# Reading a helical binder against CbiX, one swap at a time

The target is the cobalamin biosynthesis protein CbiX from Gammaproteobacteria, possibly a single domain of it.

Target sequence: MKALIILAHGSRRKESNLEVQKLSNQVKKLTRKEFEIVDCAFLEVTKPSLIDLVEKIILKNVSEITVFPYFLNSGVHITTDIPNIIENARAKHPSCKFILCPPIGAYKNMPELVIKQLKSI

Starting binder, the first reference: SLAEEFERQFGGLSPATQITIAVMFQGLARQMHRETKKKTKSKKKRRKVDDFFNDVDSEFDDMIDELEAMQ

Predicted starting complex, target first:
Amino acid sequence: MKALIILAHGSRRKESNLEVQKLSNQVKKLTRKEFEIVDCAFLEVTKPSLIDLVEKIILKNVSEITVFPYFLNSGVHITTDIPNIIENARAKHPSCKFILCPPIGAYKNMPELVIKQLKSI
Amino acid sequence: SLAEEFERQFGGLSPATQITIAVMFQGLARQMHRETKKKTKSKKKRRKVDDFFNDVDSEFDDMIDELEAMQ
Repeated sequence: MKALIILAHGSRRKESNLEVQKLSNQVKKLTRKEFEIVDCAFLEVTKPSLIDLVEKIILKNVSEITVFPYFLNSGVHITTDIPNIIENARAKHPSCKFILCPPIGAYKNMPELVIKQLKSI
Repeated sequence: SLAEEFERQFGGLSPATQITIAVMFQGLARQMHRETKKKTKSKKKRRKVDDFFNDVDSEFDDMIDELEAMQ
């Protein structure tokens, strides 16, 4: 059993949080063959937190949790906070595999490609 | 192309992980579309911005369809 968490920063703007939920629901529909659980969590402002969602999913006897950080910005969250949360989760739940998805570099390359193509207009 | 660069970076990952990345990049591109449109005052340039981002959106749709078929 595998779960996927889409992790966003969290916003006071409800529309931003709802957009993350909508994209996560789209991923859930498209990846049902691989991920039995797909949900989103937030680092700040909005519930559930990453920790809360991990603990909820662990109760469902999941063997693997993939965390996908959906951030437009980089900073201490990407380099320190999220890895620390994941390492603590690994220590607490050693029978569950935790995968933290690609670094900010992957996002940067794709936006840079779009920006290059936009400049040709 | 976006598809070639996507394959180069993420082609070694499972189809489900690639789908997740593609859907989320499509979401980011849609956000970029809205922000660029707000900053563009010329009607002619707005149409070019729309055409560009609609093409990007379609490329992600095609990639997602291919990846879903591979599952």

Every structure and outcome below is computed, not measured: a structure prediction model modelled each complex, and each swap's effect on binding was judged from how that model scored the interface.

## Two positions on the second helix

The first step was T36I, near the end of the binder's second helix. Relative to the reference, the swap was predicted to disfavor complex formation with the target. T36 had only grazed the target's L118, and I36 did no more. Elsewhere, the binder's M24 gained packing on the target's I104, and the backbone of Q71 gained a hydrogen bond to the target's K33. The contacts don't explain the loss, which shows that extra contacts need not mean a better prediction. The reference kept T36.

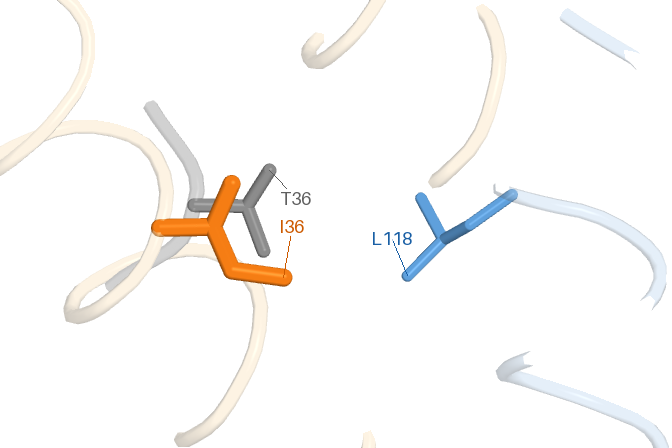
Close-up of T36I near the target's L118, with the old side chain in gray, the new one in orange and the target in blue. Only one of the repeated predictions is pictured each time, with dashes for its possible hydrogen bonds; the text goes by what most predictions agree on, which may be fewer bonds.

The next step paired I19Y/R30S, both on the second helix. Due to this pair, the predicted interaction was badly undermined. In the reference, the binder's I19 packed on the target's L30 and T31, while R30 only brushed Q26. With both swaps in place, the model settled on no binding arrangement it could trust, so there are no new contacts to read. Tyrosine is larger than isoleucine and carries a polar hydroxyl, which may suit the space by L30 poorly, but the two swaps came together and neither can be blamed alone. The reference stayed unchanged.

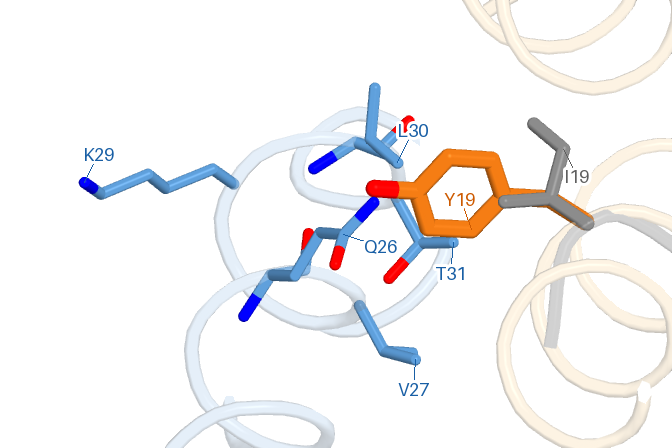
Close-up of I19Y laid onto the earlier design's pose, with the target's Q26, V27, K29, L30 and T31.

## Where the first helix meets the second

R8K/F10V came next, both on the binder's first helix. When introduced into this binder, the pair was predicted to improve binding to the target. Neither R8 nor F10 had held a steady target contact. K8 still had none, but V10 now packed on the target's Y107, and the binder's Q9 and I21 joined it there. I21 also reached the target's I104, while the binder's T20 let go of L4. A smaller side chain at position 10 perhaps lets its neighbors settle closer to Y107, though this step alone can't separate the two swaps. Both were carried forward into the new reference.

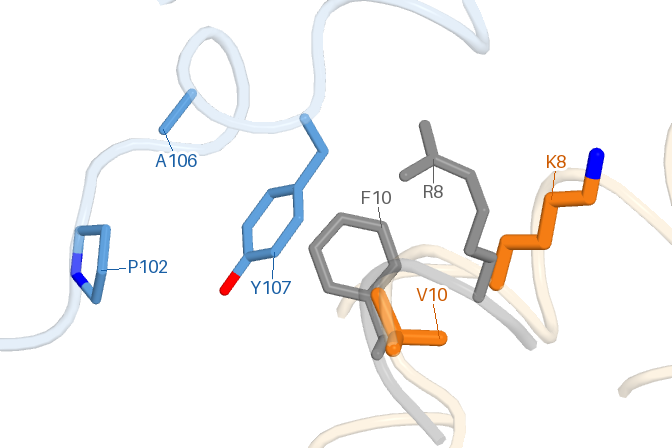
Close-up of F10V and R8K, with the target's P102, A106 and Y107.

L28Q then changed the middle of the second helix. The computed call: worse. The binder's L28 had packed on the target's Y70, L72 and I104. Q28 kept Y70 and L72 and added a hydrogen bond to Y70, but lost I104, as did the binder's I21. T20 regained L4. A likely reason is that a polar amide is a poor trade for leucine among oily neighbors, even with a new hydrogen bond. L28 stayed.

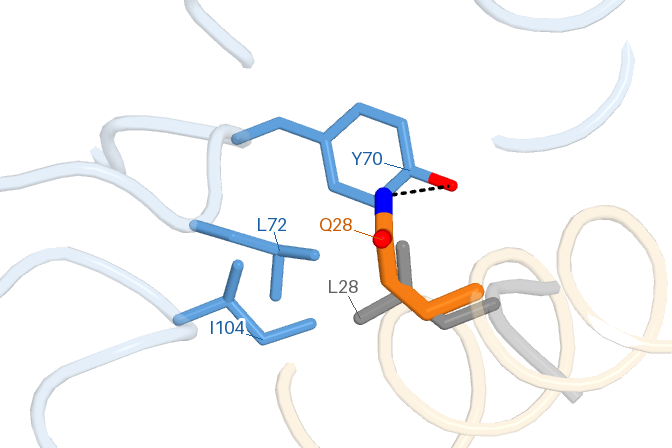
Close-up of L28Q, with the target's Y70, L72 and I104.

E5F/V23I combined a swap on the first helix with one on the second. Relative to the reference, the pair was predicted to strongly disfavor complex formation with the target. The binder's E5 had hydrogen-bonded to the target's N109 and packed on N109 and M110. F5 packed on M110 and L113 instead, giving up N109. I23 kept V23's packing on the target's L23, Q26 and V27. The binder's L2, I21 and I64 each lost a contact elsewhere. Phenylalanine can't replace glutamate's side-chain hydrogen bond, which may be part of the cost, but the paired test leaves the blame open. Neither swap was kept.

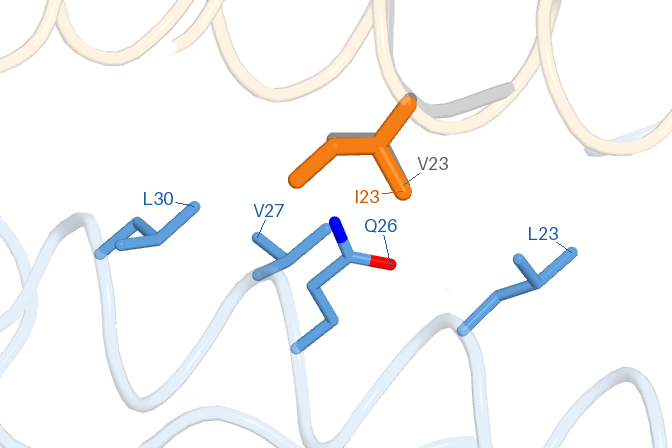
Close-up of V23I, with the target's L23, Q26, V27 and L30.

V23S/Q31Y returned to the second helix. Due to this pair, the predicted interaction was severely undermined. V23 had packed on the target's L23, Q26 and V27, while Q31 lay at the edge of E19 and Y70. The model gave no trustworthy placement for the changed binder, so the new side chains can't be read. Serine is smaller and more polar than valine and would probably fill an oily patch less well, but Q31Y may also have contributed. The reference kept V23 and Q31.

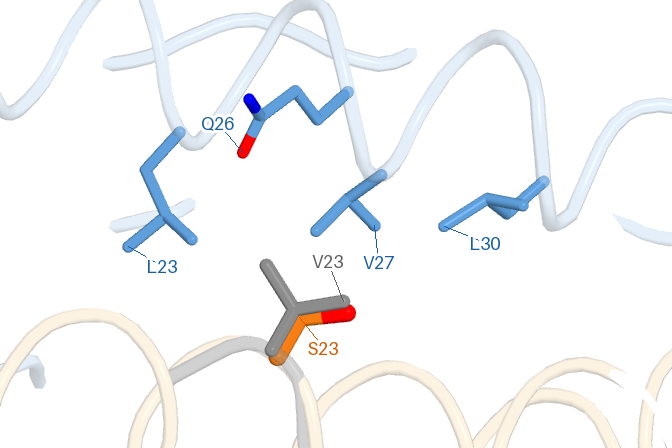
Close-up of V23S, with the target's L23, Q26, V27 and L30.

V10F put phenylalanine back at position 10 while leaving K8 in place. When introduced into this binder, it was predicted to impair binding to the target. Both V10 and F10 packed on the target's Y107, so that contact doesn't separate them. Around it, however, the binder's E5 lost its hydrogen bond and packing with N109, and L2 lost L113. The bulkier ring may disturb its neighbors. This single swap also supports V10 as a contributor to the earlier gain, without ruling out help from K8. V10 stayed.

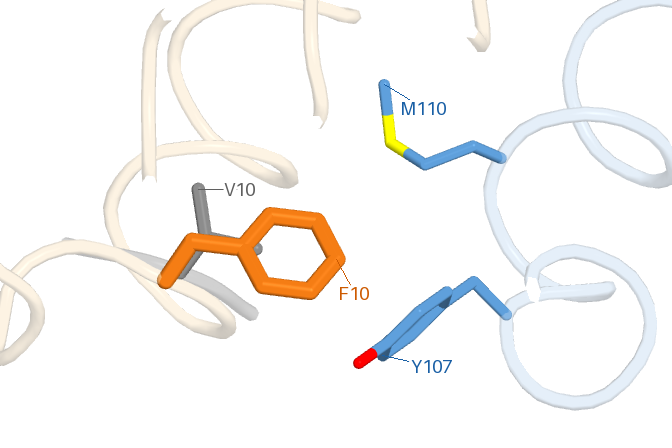
Close-up of V10F, with the target's Y107 and M110.

S1D changed the binder's first residue, in the loose stretch before the first helix. The computed call: worse. S1 had barely reached the target's L113, and D1 did the same. The recorded losses were farther away, where the binder's I21 and M24 both let go of I104. The swap adds a negative charge, but nothing in the contacts links that charge to the loss, so the cause stays open. S1 was retained.

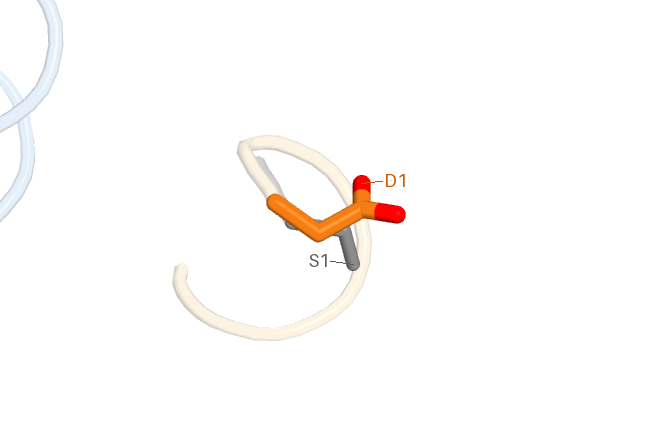
Close-up of S1D, where no target residue is close enough to be drawn.

## The third helix

F52L fell on the binder's third helix. Relative to the reference, it was predicted to disfavor complex formation with the target. F52 had packed on the target's V114, Q117, L118 and I121. L52 held all of these but V114, and the binder's I21 and M24 lost I104. Leucine is oily too, but it is smaller and lacks the aromatic ring, so it may cover this patch less fully. F52 stayed.

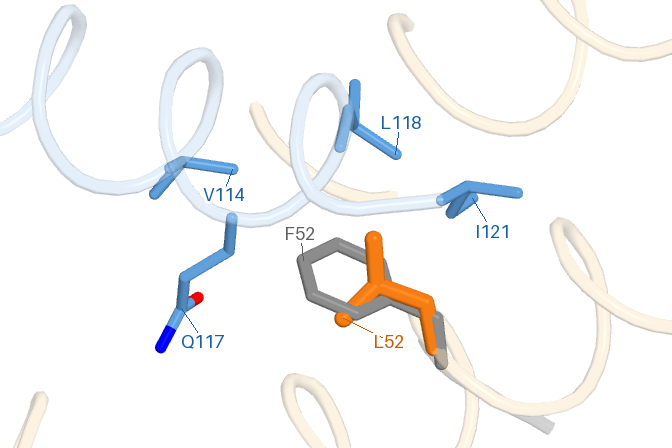
Close-up of F52L, with the target's V114, Q117, L118 and I121.

V56L came one helical turn further along. Due to this swap, the predicted interaction was reinforced. V56 had made no steady contact with the target, whereas L56 packed on V114. The binder's L2 lost L113, evidently not enough to cancel the gain. The likely reason is simple: leucine's longer side chain can reach an oily neighbor that valine's could not. L56 joined K8 and V10 in the new reference.

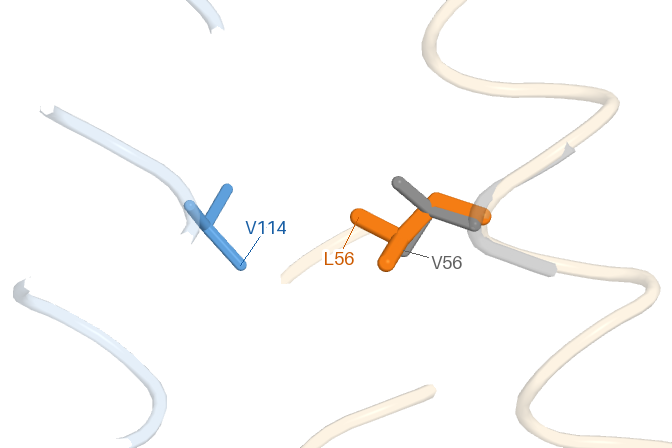
Close-up of V56L, with the target's V114.

## The middle of the second helix and the face of the first

L28Q was tried again, now in the binder carrying L56. When introduced into this binder, it was predicted to impair binding to the target, this time by a large margin. Q28 again hydrogen-bonded to Y70 and packed on Y70 and L72, and again lost L28's packing on I104. The binder's I21 and M24 also lost I104. The same inference holds as before: the polar side chain's new bond doesn't seem to repay the lost oily packing. L28 remained.

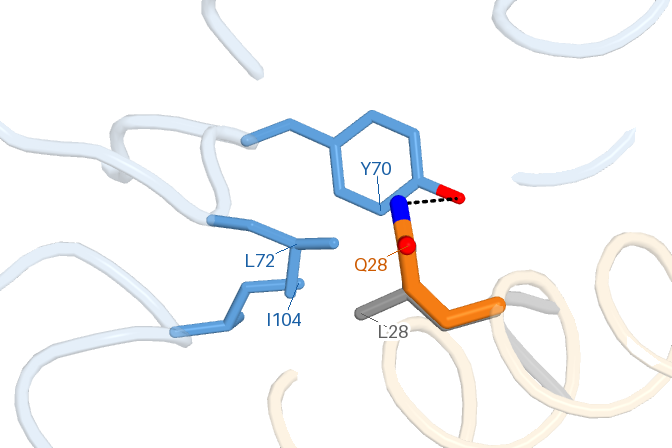
Close-up of L28Q in the updated binder, with the target's Y70, L72 and I104.

L2R changed the start of the first helix. The computed call: far worse. The binder's L2 had packed on the target's M110, while R2 merely skimmed Q117. Other contacts shifted too: Q9 lost packing on N109, I21 lost I104 and V23 lost L23, although T20 gained L4. A charged arginine is probably a poor substitute for leucine beside methionine. L2 stayed.

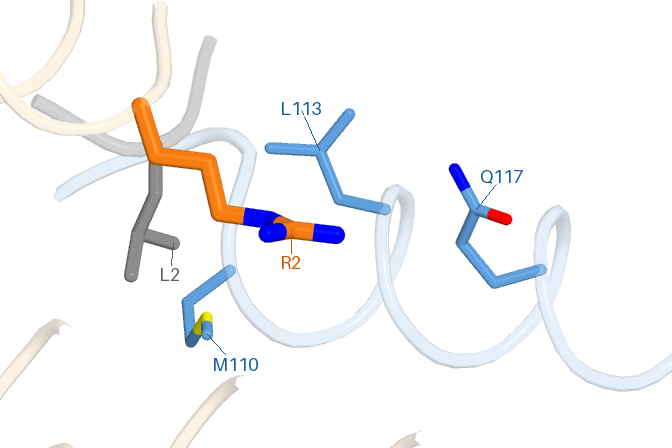
Close-up of L2R, with the target's M110, L113 and Q117.

E5L tested position 5 by itself. Relative to the reference, it was predicted to strongly disfavor complex formation with the target. The binder's E5 had hydrogen-bonded to N109 and packed on N109 and L113. L5 kept only a marginal touch on L113, and the binder's Q9 lost its packing on N109. Leucine's side chain can't form hydrogen bonds, which offers a plausible reason. It also makes E5F a credible contributor to the earlier paired loss, without proving it. E5 stayed.

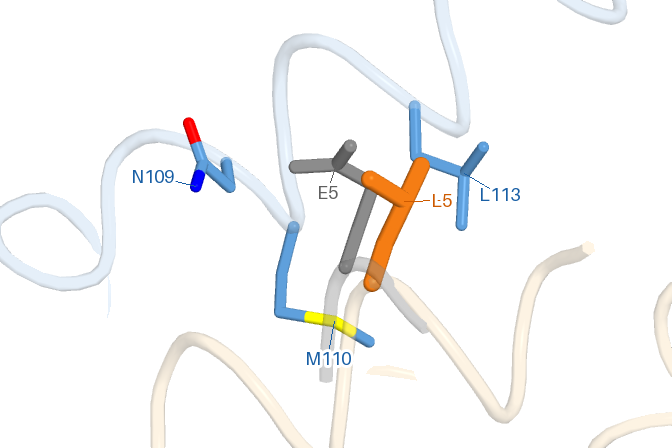
Close-up of E5L, with the target's N109, M110 and L113.

L2V made a gentler change at position 2. Due to this swap, the predicted interaction was undermined. V2 packed on M110, as L2 had, and added L113 and V114. The backbones of the binder's M24 and L28 also gained hydrogen bonds to Y70. Against that, I21 and M24 lost I104, and F25 lost Y107. Valine is smaller than leucine, but its wider local packing means the contacts give no clean explanation. L2 was kept.

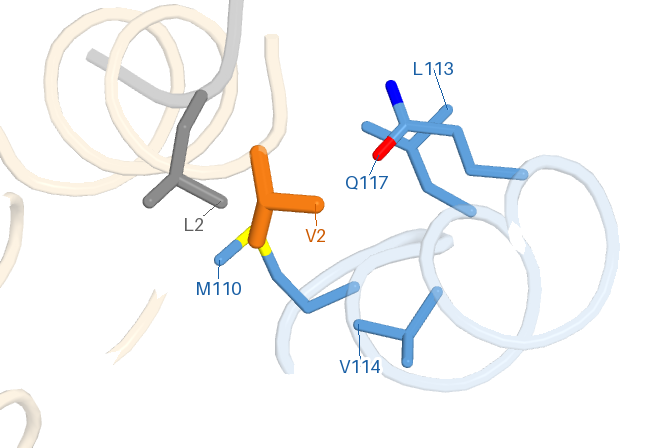
Close-up of L2V, with the target's M110, L113, V114 and Q117.

Q9F replaced a polar residue on the first helix. When introduced into this binder, it was predicted to impair binding to the target severely. The side chain of Q9 had hydrogen-bonded to the target's backbone at A106 and N109, and packed on Y107 and N109. F9 kept only the packing on N109, and E5 lost its hydrogen bond to that same residue. Phenylalanine's side chain can't make the lost hydrogen bonds, a likely part of the cost. Q9 stayed.

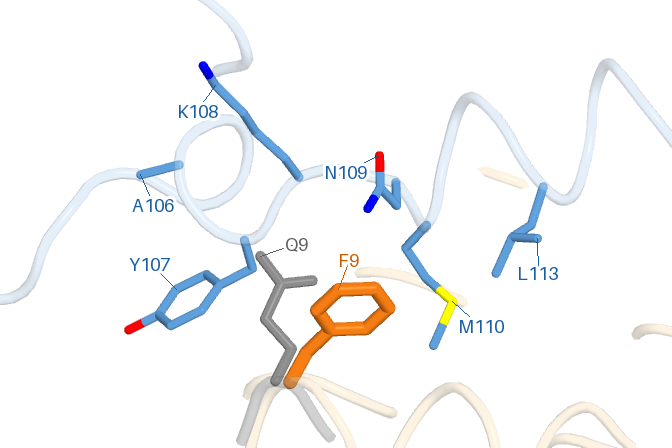
Close-up of Q9F, with the target's A106, Y107, K108, N109, M110 and L113.

## The first loop and the helices beside it

L13R changed the loop between the first two helices. The computed call: worse. The binder's L13 had only grazed Y107, while R13 packed on it. The backbone of L28 and the side chain of Q31 also gained hydrogen bonds to Y70, but Q9 lost its packing on Y107. Arginine brings a positive charge to a spot that held an oily side chain, yet the contacts don't show why the overall prediction fell. L13 stayed.

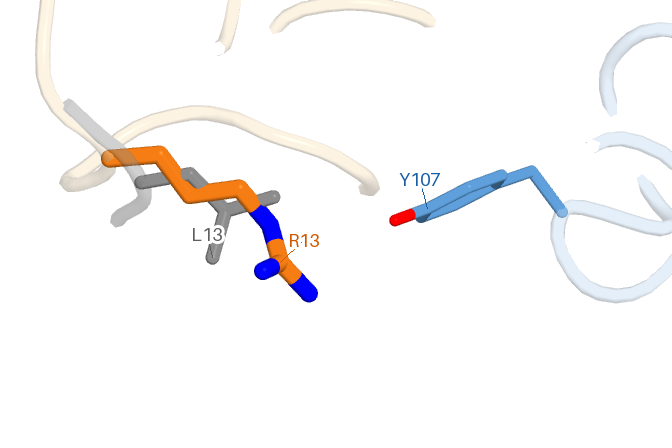
Close-up of L13R, with the target's Y107.

T17M altered the start of the second helix. Relative to the reference, it was predicted to favor complex formation with the target. T17 had barely met F68, whereas M17 packed on the target's F35. The binder's T20 exchanged F68 for L4, and the backbone of M24 gained a hydrogen bond to Y70. I21 and M24 lost I104, so those losses alone don't doom a design. Methionine's longer, oilier side chain probably suits the aromatic F35 better than threonine's. M17 was carried forward.

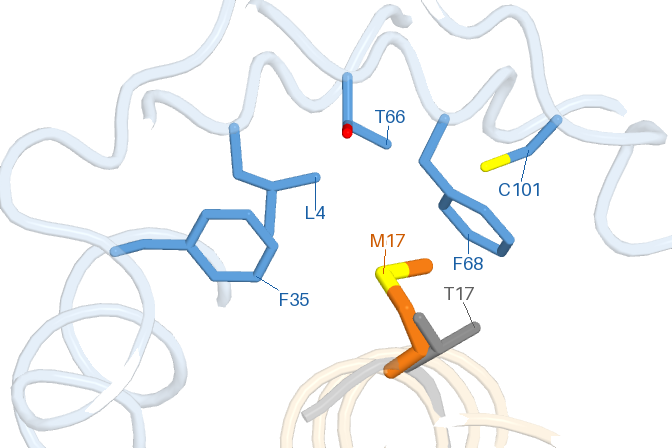
Close-up of T17M, with the target's L4, F35, T66, F68 and C101.

F6I returned to the first helix. Due to this swap, the predicted interaction was undermined. Both F6 and I6 packed on M110. Nearby, though, E5 lost its hydrogen bond to N109, and Q9 lost its packing on Y107 and its hydrogen bond to N109's backbone. New packing by M17, T20 and I21 didn't make up for it. Isoleucine lacks phenylalanine's flat ring, so it may support this end of the helix less well. F6 stayed.

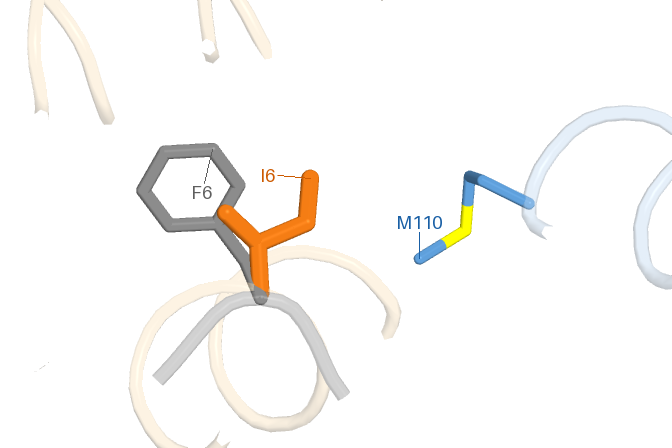
Close-up of F6I, with the target's M110.

A16L sat beside M17. When introduced into this binder, it was predicted to impair binding to the target by a large margin. Both A16 and L16 packed on T31, E34 and F35. But M17 moved off F35 toward F68 and C101, and the side chains of Q9 and Q71 lost hydrogen bonds to the target's backbone at N109 and L30. Leucine's extra bulk may crowd a spot that alanine fits. A16 stayed.

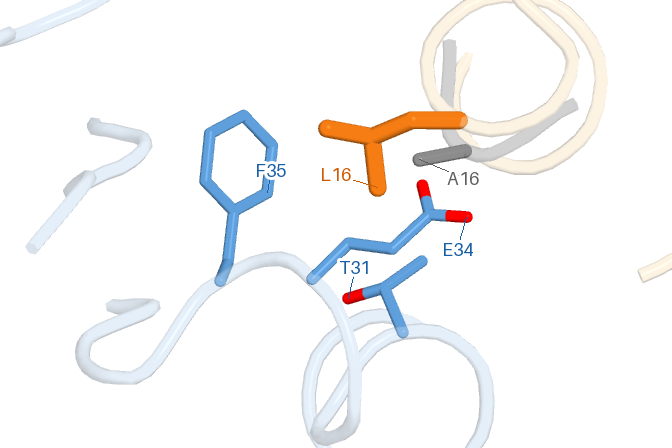
Close-up of A16L, with the target's T31, E34 and F35.

## The best design and what this target wants

The best design overall carries R8K, F10V, V56L and T17M, and is predicted to bind far better than the starting binder.

Final binder sequence: SLAEEFEKQVGGLSPAMQITIAVMFQGLARQMHRETKKKTKSKKKRRKVDDFFNDLDSEFDDMIDELEAMQ

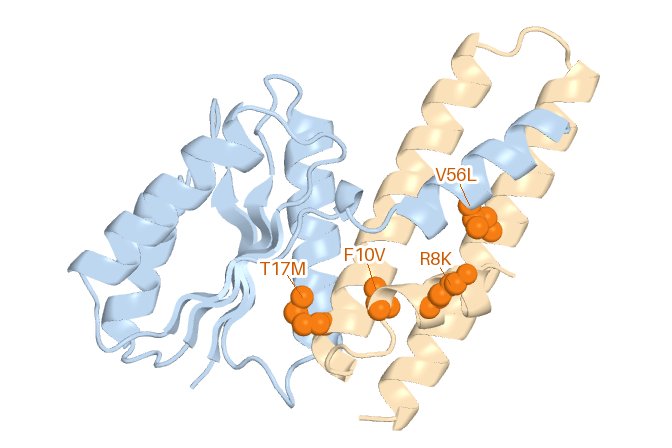
The whole final complex, with the target in pale blue, the binder in pale orange and the side chains that differ from the start as orange spheres.

The predictions favor a binder whose first helix mixes oily and polar side chains. Leucine at position 2 and phenylalanine at 6 face the target's M110, and their replacements fared worse. E5 and Q9 should keep their hydrogen bonds around N109; oily replacements at either position carried a large predicted cost. Valine is favored over phenylalanine at position 10, beside Y107, while K8's own share remains unknown.

On the second helix, small A16 and flexible, oily M17 suit the area around F35. L28 should remain oily near Y70, L72 and I104, since glutamine lost out in both backgrounds. I19 and V23 pack on an oily patch around L30 and L23, but they were changed only alongside other residues, so their individual importance is unproven. On the third helix, the broad ring of F52 and the reach of L56 both suit the surface around V114.

What to avoid, then, is polarity or charge in the oily core, bulk at position 16, and the loss of the polar anchors at N109. Nor should contacts simply be tallied: T36I, L2V and L13R all gained some and were still predicted to be worse.